# Designing a nanobody against a polymerase beta nucleotidyltransferase domain-containing protein

The target, from Pseudomonadota: MNPDVSAAHKLIRCSLPPEAAKLWLFGSRARGDARRWSDIDIAVEPLRRLPPGLLAELREMLAESSLLLDVDLVDLSAASPALRNVIKEEGIAWND

The starting nanobody, numbered sequentially: EVQLVESGGGLVQAGGSLRLSCVASGIILGNGPMAWYRQPPGNERDWVATIWGSITLYADSVKGRFTVSRDNAKNTLYLQMNSLEPEDTATYYCWDQDHKIWGQGTLVTVSS

Modelled complex:
Amino acid sequence: MNPDVSAAHKLIRCSLPPEAAKLWLFGSRARGDARRWSDIDIAVEPLRRLPPGLLAELREMLAESSLLLDVDLVDLSAASPALRNVIKEEGIAWND
Amino acid sequence: EVQLVESGGGLVQAGGSLRLSCVASGIILGNGPMAWYRQPPGNERDWVATIWGSITLYADSVKGRFTVSRDNAKNTLYLQMNSLEPEDTATYYCWDQDHKIWGQGTLVTVSS
């Protein structure tokens, strides 16, 4: 696993325990066709009401972090039906 | 043996302050992600605050009242809690994401 992917997951999980949300890797890294510099696409599937503003804070923290790759953090509860279907079909759920 | 041990909990009046400590043994805390969680009586464990290096995040319910910090020389994570409210009553746990360990918890009771 790319170190930045592992680091992004770790940081998100520190604030979003598994009982609060399911996390999905999607996009090129989930399909297996990612290039070295491909963005990290992560979807958050809330399992209960999340603290207000948490996802916005996480996006800002990831952007300000030492990660080399850009992280795209998607809220599944706000995603279009088409995007939700793509993530559910192509995405890889984190088992943690 | 790797452990996180919280302390500093107790009974305090609304409006009061407490400082919680989480001391690590068997590991050296670095700049990796650590967090405080709390479990109110009869409820699930809720996120309170996260620290990663110099970056801090807070749940909206505690912003402006709580401050998370880390002292690597003392191998300790802190939570300064000010302007405490009865709704802050919970068992508080520290979490180390790199080592995937929880502390044992320290009870905070805020009376009105």

All structures here are computed, and the effect of each change is inferred from a predicted interface, not measured.

## Isoleucine at 50, lysine at 55

The starting binder has no reliable placement on the target. Could isoleucine in place of Thr50 and lysine in place of Ile55, both in CDR2, tighten its hold? No, the predicted hold is looser. Neither design offers trustworthy contacts to explain why.

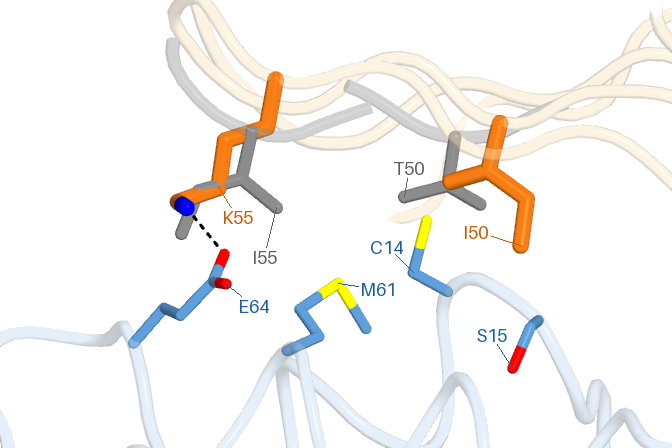
Ile50 and Lys55 with target Cys14, Ser15, Met61 and Glu64; old side chains are gray, new ones orange and target residues blue. Dashes in these pictures mark polar contacts in a single prediction; the text goes by what most predictions agree on, which may be fewer bonds.

## Tyrosine at 51

Does tyrosine in place of Ile51 leave the starting design's affinity intact? No, predicted affinity drops. This CDR2 mutant also lacks a settled pose, so the cause is unclear.

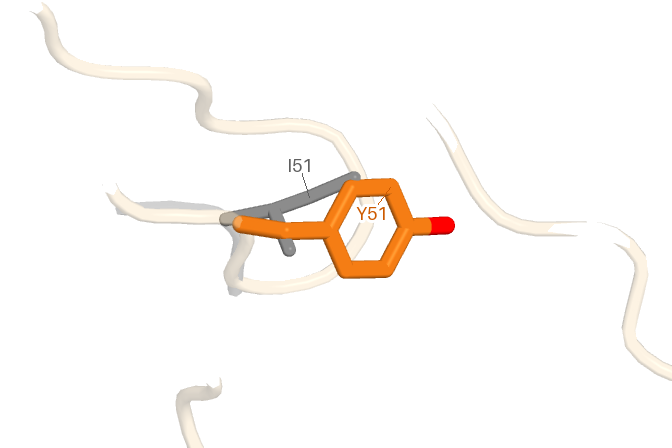
Tyrosine in place of Ile51, with the old binder overlaid on the new pose.

## Aspartate at 54

How is binding affected by aspartate in place of Ser54, also in CDR2? Hardly at all, by prediction. Placement stays uncertain, and the starting design remains the current lead.

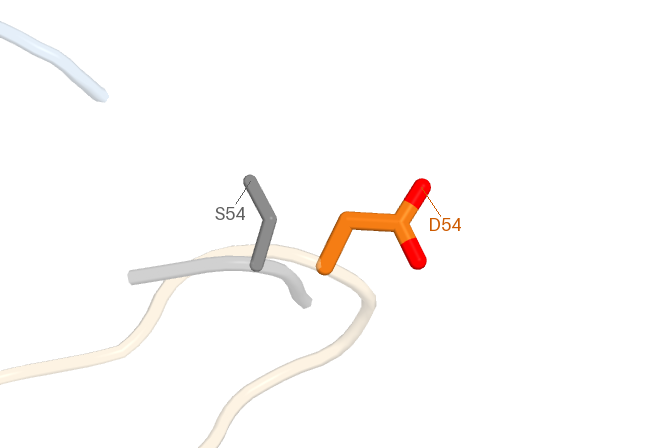
Aspartate in place of Ser54.

## Leucine at 55

How does leucine in place of Ile55 alter the interaction? The modelled interaction is enhanced, and this mutant becomes the current lead. A credible pose emerges, with Leu55 against the target's Met61, Glu64 and Ser65, where a helix ends. Leucine branches farther from the backbone than isoleucine, which may ease the fit.

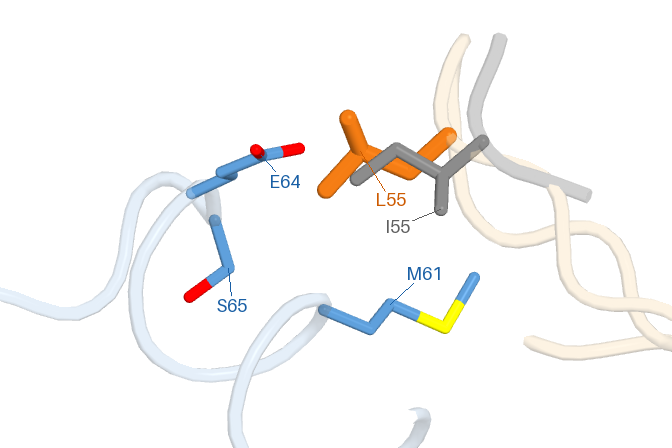
Leucine in place of Ile55, with target Met61, Glu64 and Ser65.

## Leucine at 33

Pro33 in CDR1 rests against the target's Lys10 and Cys14. Would you expect leucine in its place to help engagement? No, it is predicted to hinder it severely. The pose becomes uncertain, perhaps because proline's compact ring both fits this helix and restrains the binder's loop.

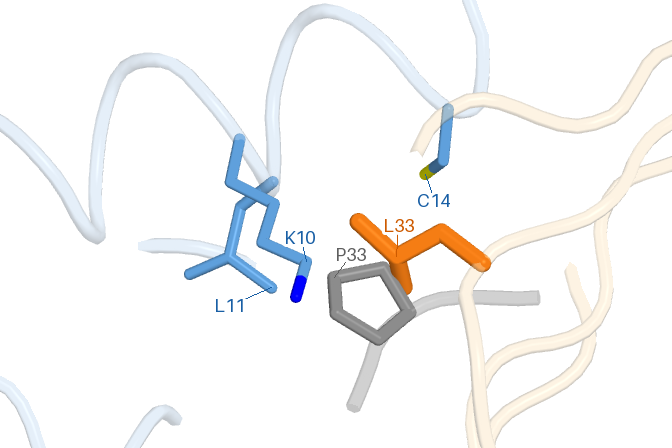
Leucine in place of Pro33, with target Lys10, Leu11 and Cys14.

## Leucine at 35, lysine at 98

Ala35 in CDR1 grazes target Cys14, while Asp98 in CDR3 forms a salt bridge with target Lys10. Could leucine in place of Ala35 and lysine in place of Asp98 tighten the hold? No, the computed hold is far looser, with no dependable pose. Crowding at 35 or charge repulsion at 98 could be responsible.

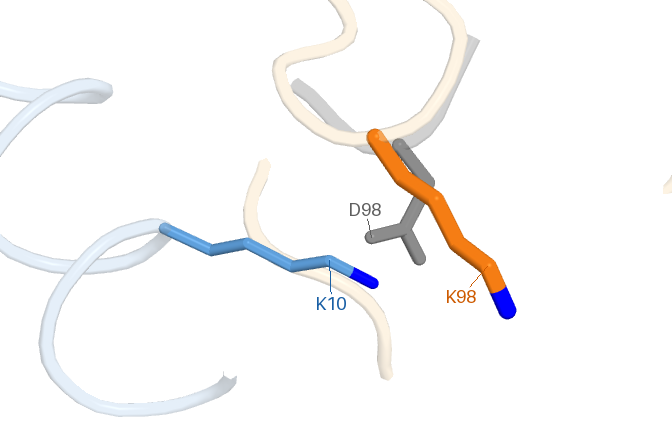
Lysine in place of Asp98, overlaid on the earlier pose with target Lys10.

## Glutamine at 52, tryptophan at 97

Trp52 in CDR2 touches target Ala7, Leu11, Ser65 and Leu67. Gln97 in CDR3 lies against target Lys10, Arg13 and Cys14, hydrogen-bonding to the Cys14 backbone. Do glutamine in place of Trp52 and tryptophan in place of Gln97 leave affinity intact? No, predicted affinity falls sharply, and placement becomes unreliable. Losing a broad aromatic surface or a well-placed polar group might each do this.

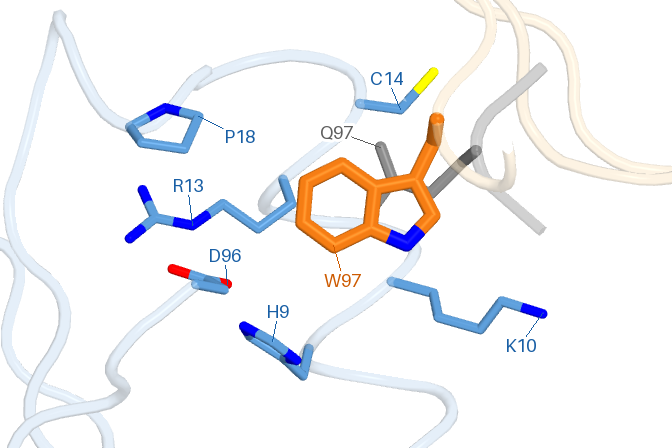
Tryptophan in place of Gln97, with target His9, Lys10, Arg13, Cys14, Pro18 and Asp96.

## Valine at 57

Leu57 in CDR2 sits against Glu57, Leu58 and Met61 on a target helix. How is binding affected by valine in its place? Very negatively, by prediction, and no clear pose remains. Valine is one carbon smaller and may not fill the space against the helix.

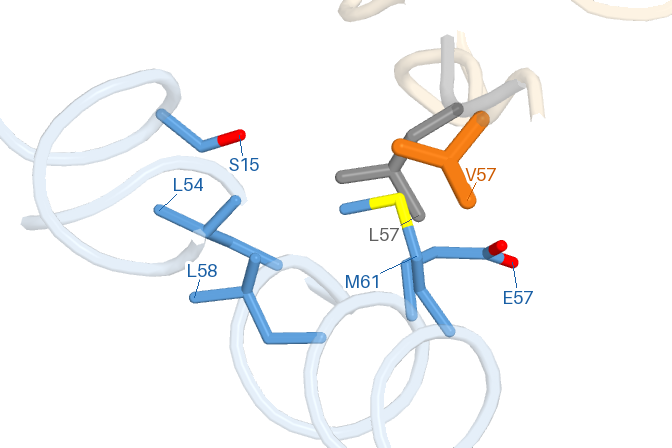
Valine in place of Leu57, with target Ser15, Leu54, Glu57, Leu58 and Met61.

## Phenylalanine at 98

How does phenylalanine in place of Asp98, the partner of target Lys10, alter the interaction? The modelled interaction is greatly diminished, and the pose is in doubt. An uncharged ring cannot keep the salt bridge, which probably contributes.

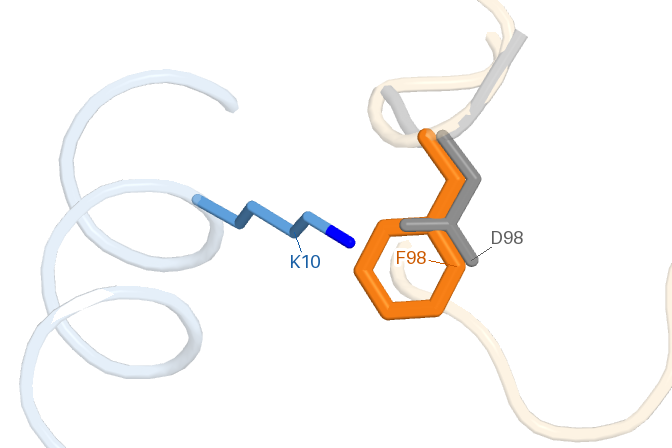
Phenylalanine in place of Asp98, overlaid on the earlier pose with target Lys10.

## Arginine at 98

Would you expect arginine in place of Asp98, opposite the same target lysine, to help engagement? No, it is predicted to hinder it badly, leaving no reliable placement. Both neutral and positive replacements fare poorly, suggesting that the negative charge matters.

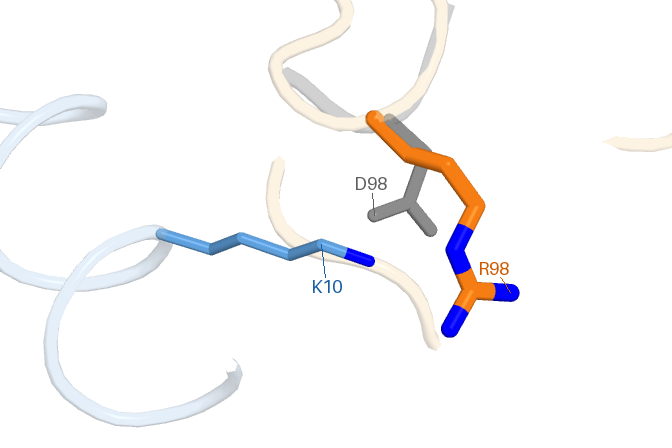
Arginine in place of Asp98, overlaid on the earlier pose with target Lys10.

## Tyrosine at 55, isoleucine at 57

The binder's Leu55 touches target Met61, Glu64 and Ser65, and its Leu57 touches target Glu57, Leu58 and Met61. Could tyrosine in place of Leu55 and isoleucine in place of Leu57 tighten the hold? Yes, the predicted hold is tighter, and both changes enter the current lead.

Tyr55 meets target Met61 and Glu64 and adds a hydrogen bond to the Glu64 backbone, while Ile57 keeps leucine's partners. The new bond may help, though neither change can be credited alone.

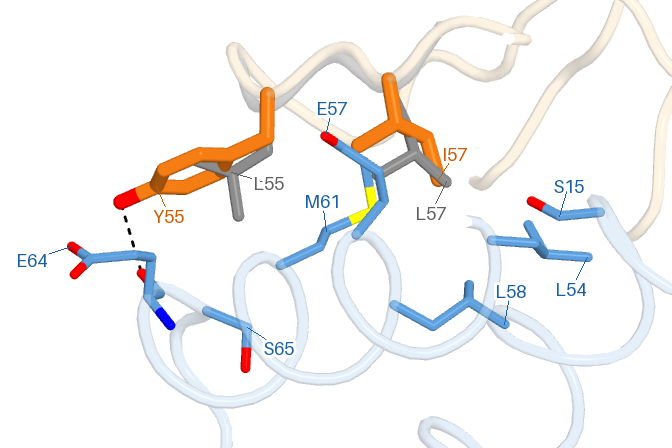
Tyr55 and Ile57, with target Ser15, Leu54, Glu57, Leu58, Met61, Glu64 and Ser65.

## Isoleucine at 33, valine at 57

Pro33 now contacts target Lys10, Leu11 and Cys14, while Ile57 meets target Glu57, Leu58 and Met61. Do isoleucine in place of Pro33 and valine in place of Ile57 leave affinity intact? No, computed affinity drops steeply, with no settled pose. This echoes the single changes at both sites, so either or both may be responsible.

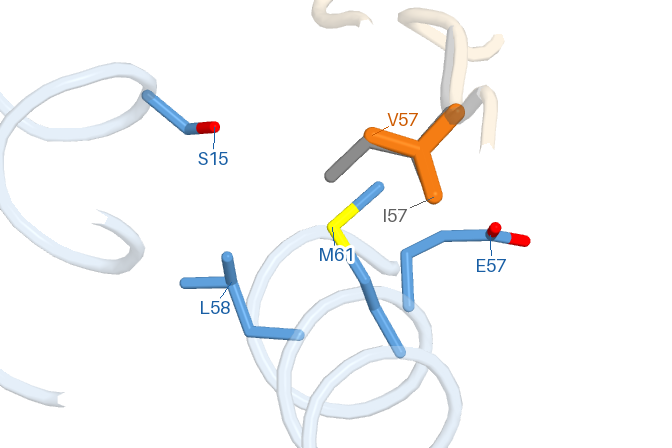
Valine in place of Ile57, overlaid on the earlier pose with target Ser15, Glu57, Leu58 and Met61.

## Phenylalanine at 55 and 98

Tyr55 hydrogen-bonds to target Glu64, and Asp98 pairs with target Lys10. How is binding affected by phenylalanine in place of each? Predicted binding suffers greatly, and placement is uncertain. Phenylalanine can make neither bond, but Phe98 was already very costly alone, so we learn little about the tyrosine hydroxyl.

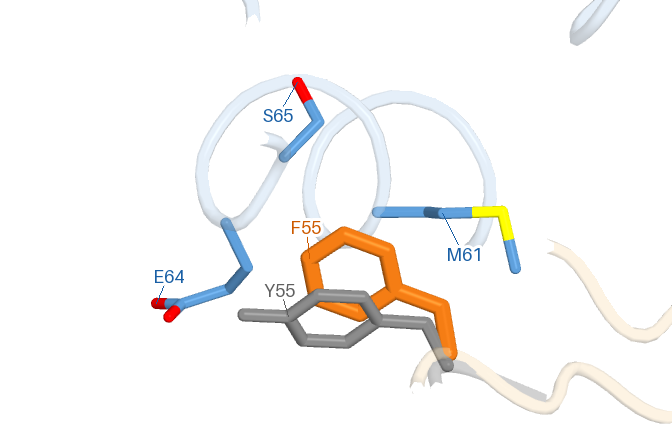
Phenylalanine in place of Tyr55, overlaid on the earlier pose with target Met61, Glu64 and Ser65.

## Arginine at 55

How does arginine in place of Tyr55, which lies against target Met61 and Glu64, alter the interaction? The modelled interaction is enhanced, making this mutant the current lead. Arg55 keeps both neighbors and trades the backbone hydrogen bond for a salt bridge with Glu64. Its long stem and charged tip plausibly suit a methionine beside an acid.

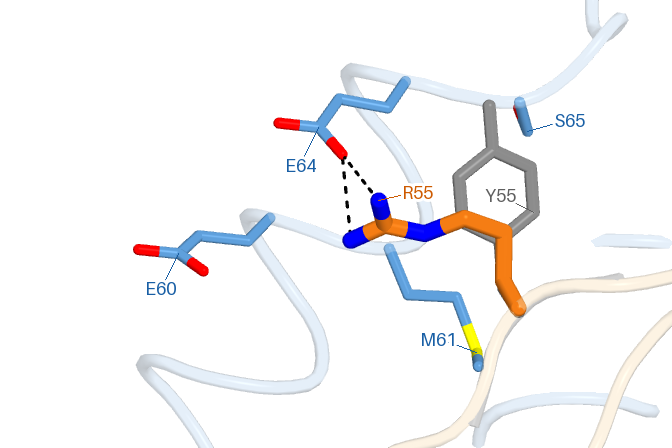
Arginine in place of Tyr55, with target Glu60, Met61, Glu64 and Ser65.

## Aspartate at 54, alongside Arg55

The binder's Ser54 makes no consistent contact with the target. Would you expect aspartate in its place to help now? No, predicted engagement seems unaffected. Asp54 finds no regular partner either, and the current lead keeps serine.

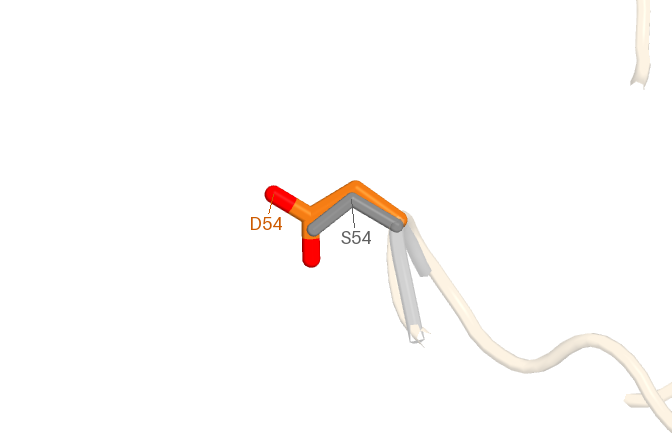
Aspartate in place of Ser54.

## Isoleucine at 52

Trp52 now spans target Leu11, Met61, Ser65 and Leu67. Could isoleucine in its place tighten the hold? No, the computed hold is looser. Ile52 reaches only Leu11 and Met61. Arg55 gains a salt bridge with target Glu60 but leaves Met61, while Pro33 loses target Leu11 and Ile57 loses target Leu58. The large ring apparently helps seat the surrounding interface.

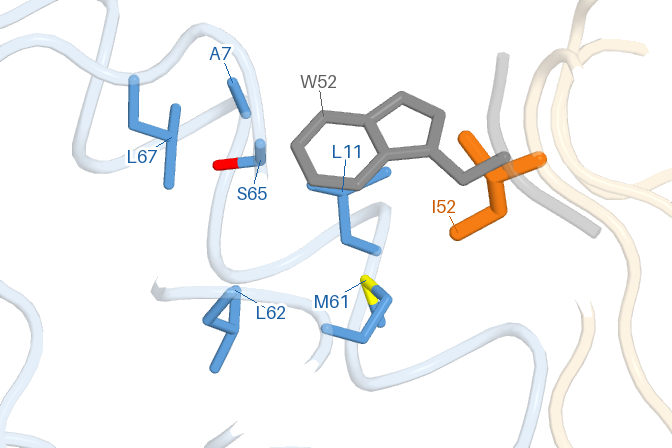
Isoleucine in place of Trp52, with target Ala7, Leu11, Met61, Leu62, Ser65 and Leu67.

## Tyrosine at 51, alongside Arg55

The binder's Ile51 has no lasting contact with the target. Does tyrosine in its place leave affinity as it is? No, predicted affinity actually increases, and the change is kept. Tyr51 has no steady partner either, and Arg55 loses its contact with target Met61, so the contacts do not explain the gain. The same change hurt the starting design, suggesting an indirect effect that depends on the rest of CDR2.

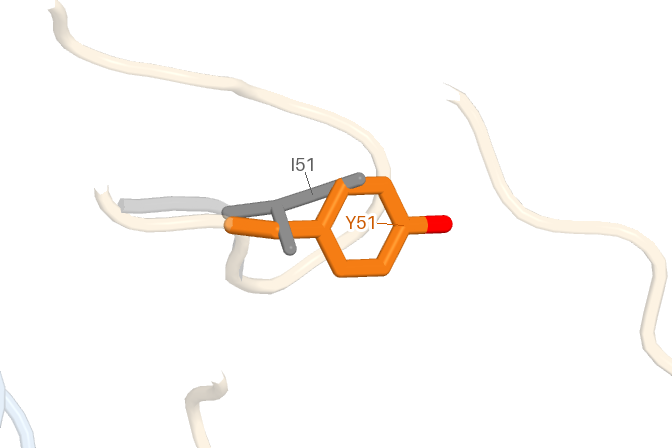
Tyrosine in place of Ile51.

## What the target wants

This last mutant is the best overall. It carries Tyr51, Arg55 and Ile57, has a confidently modelled interface, and is predicted to bind far better than the start.

Its sequence: EVQLVESGGGLVQAGGSLRLSCVASGIILGNGPMAWYRQPPGNERDWVATYWGSRTIYADSVKGRFTVSRDNAKNTLYLQMNSLEPEDTATYYCWDQDHKIWGQGTLVTVSS

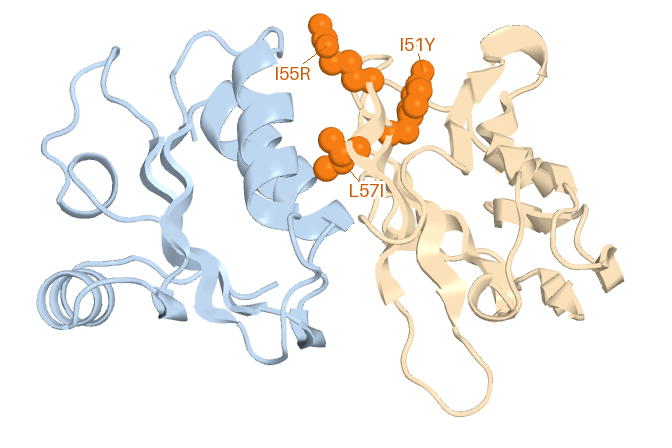
The final complex, with the target pale blue, the binder pale orange and changed side chains as orange spheres.

In CDR2, the predictions favor a broad aromatic at 52 over target Leu11, Met61 and Leu67, and leucine or isoleucine at 57 against target Leu58 and Met61. At 55 they prefer arginine, paired with target Glu64. Tyrosine at 51 is favored only in the remodelled loop, while 54 accepts serine or aspartate. Along the target helix bearing Lys10 and Cys14, they favor compact proline at 33 and negatively charged aspartate at 98.

Other modelled contacts go untested by single changes. The binder's Tyr37 and Gln97 hydrogen-bond to the backbone of target Cys14, and its Trp95 rests on that residue. Its Thr50 hydrogen-bonds to target Ser15, and its Trp47 covers target Ser15, Pro51 and Leu54. Framework Glu44 and Lys63 form salt bridges with target Arg48 and Glu57, respectively.

The predictions argue against shrinking 52 or 57, putting a bulkier aliphatic side chain at 33, or placing an aromatic or positive one at 98.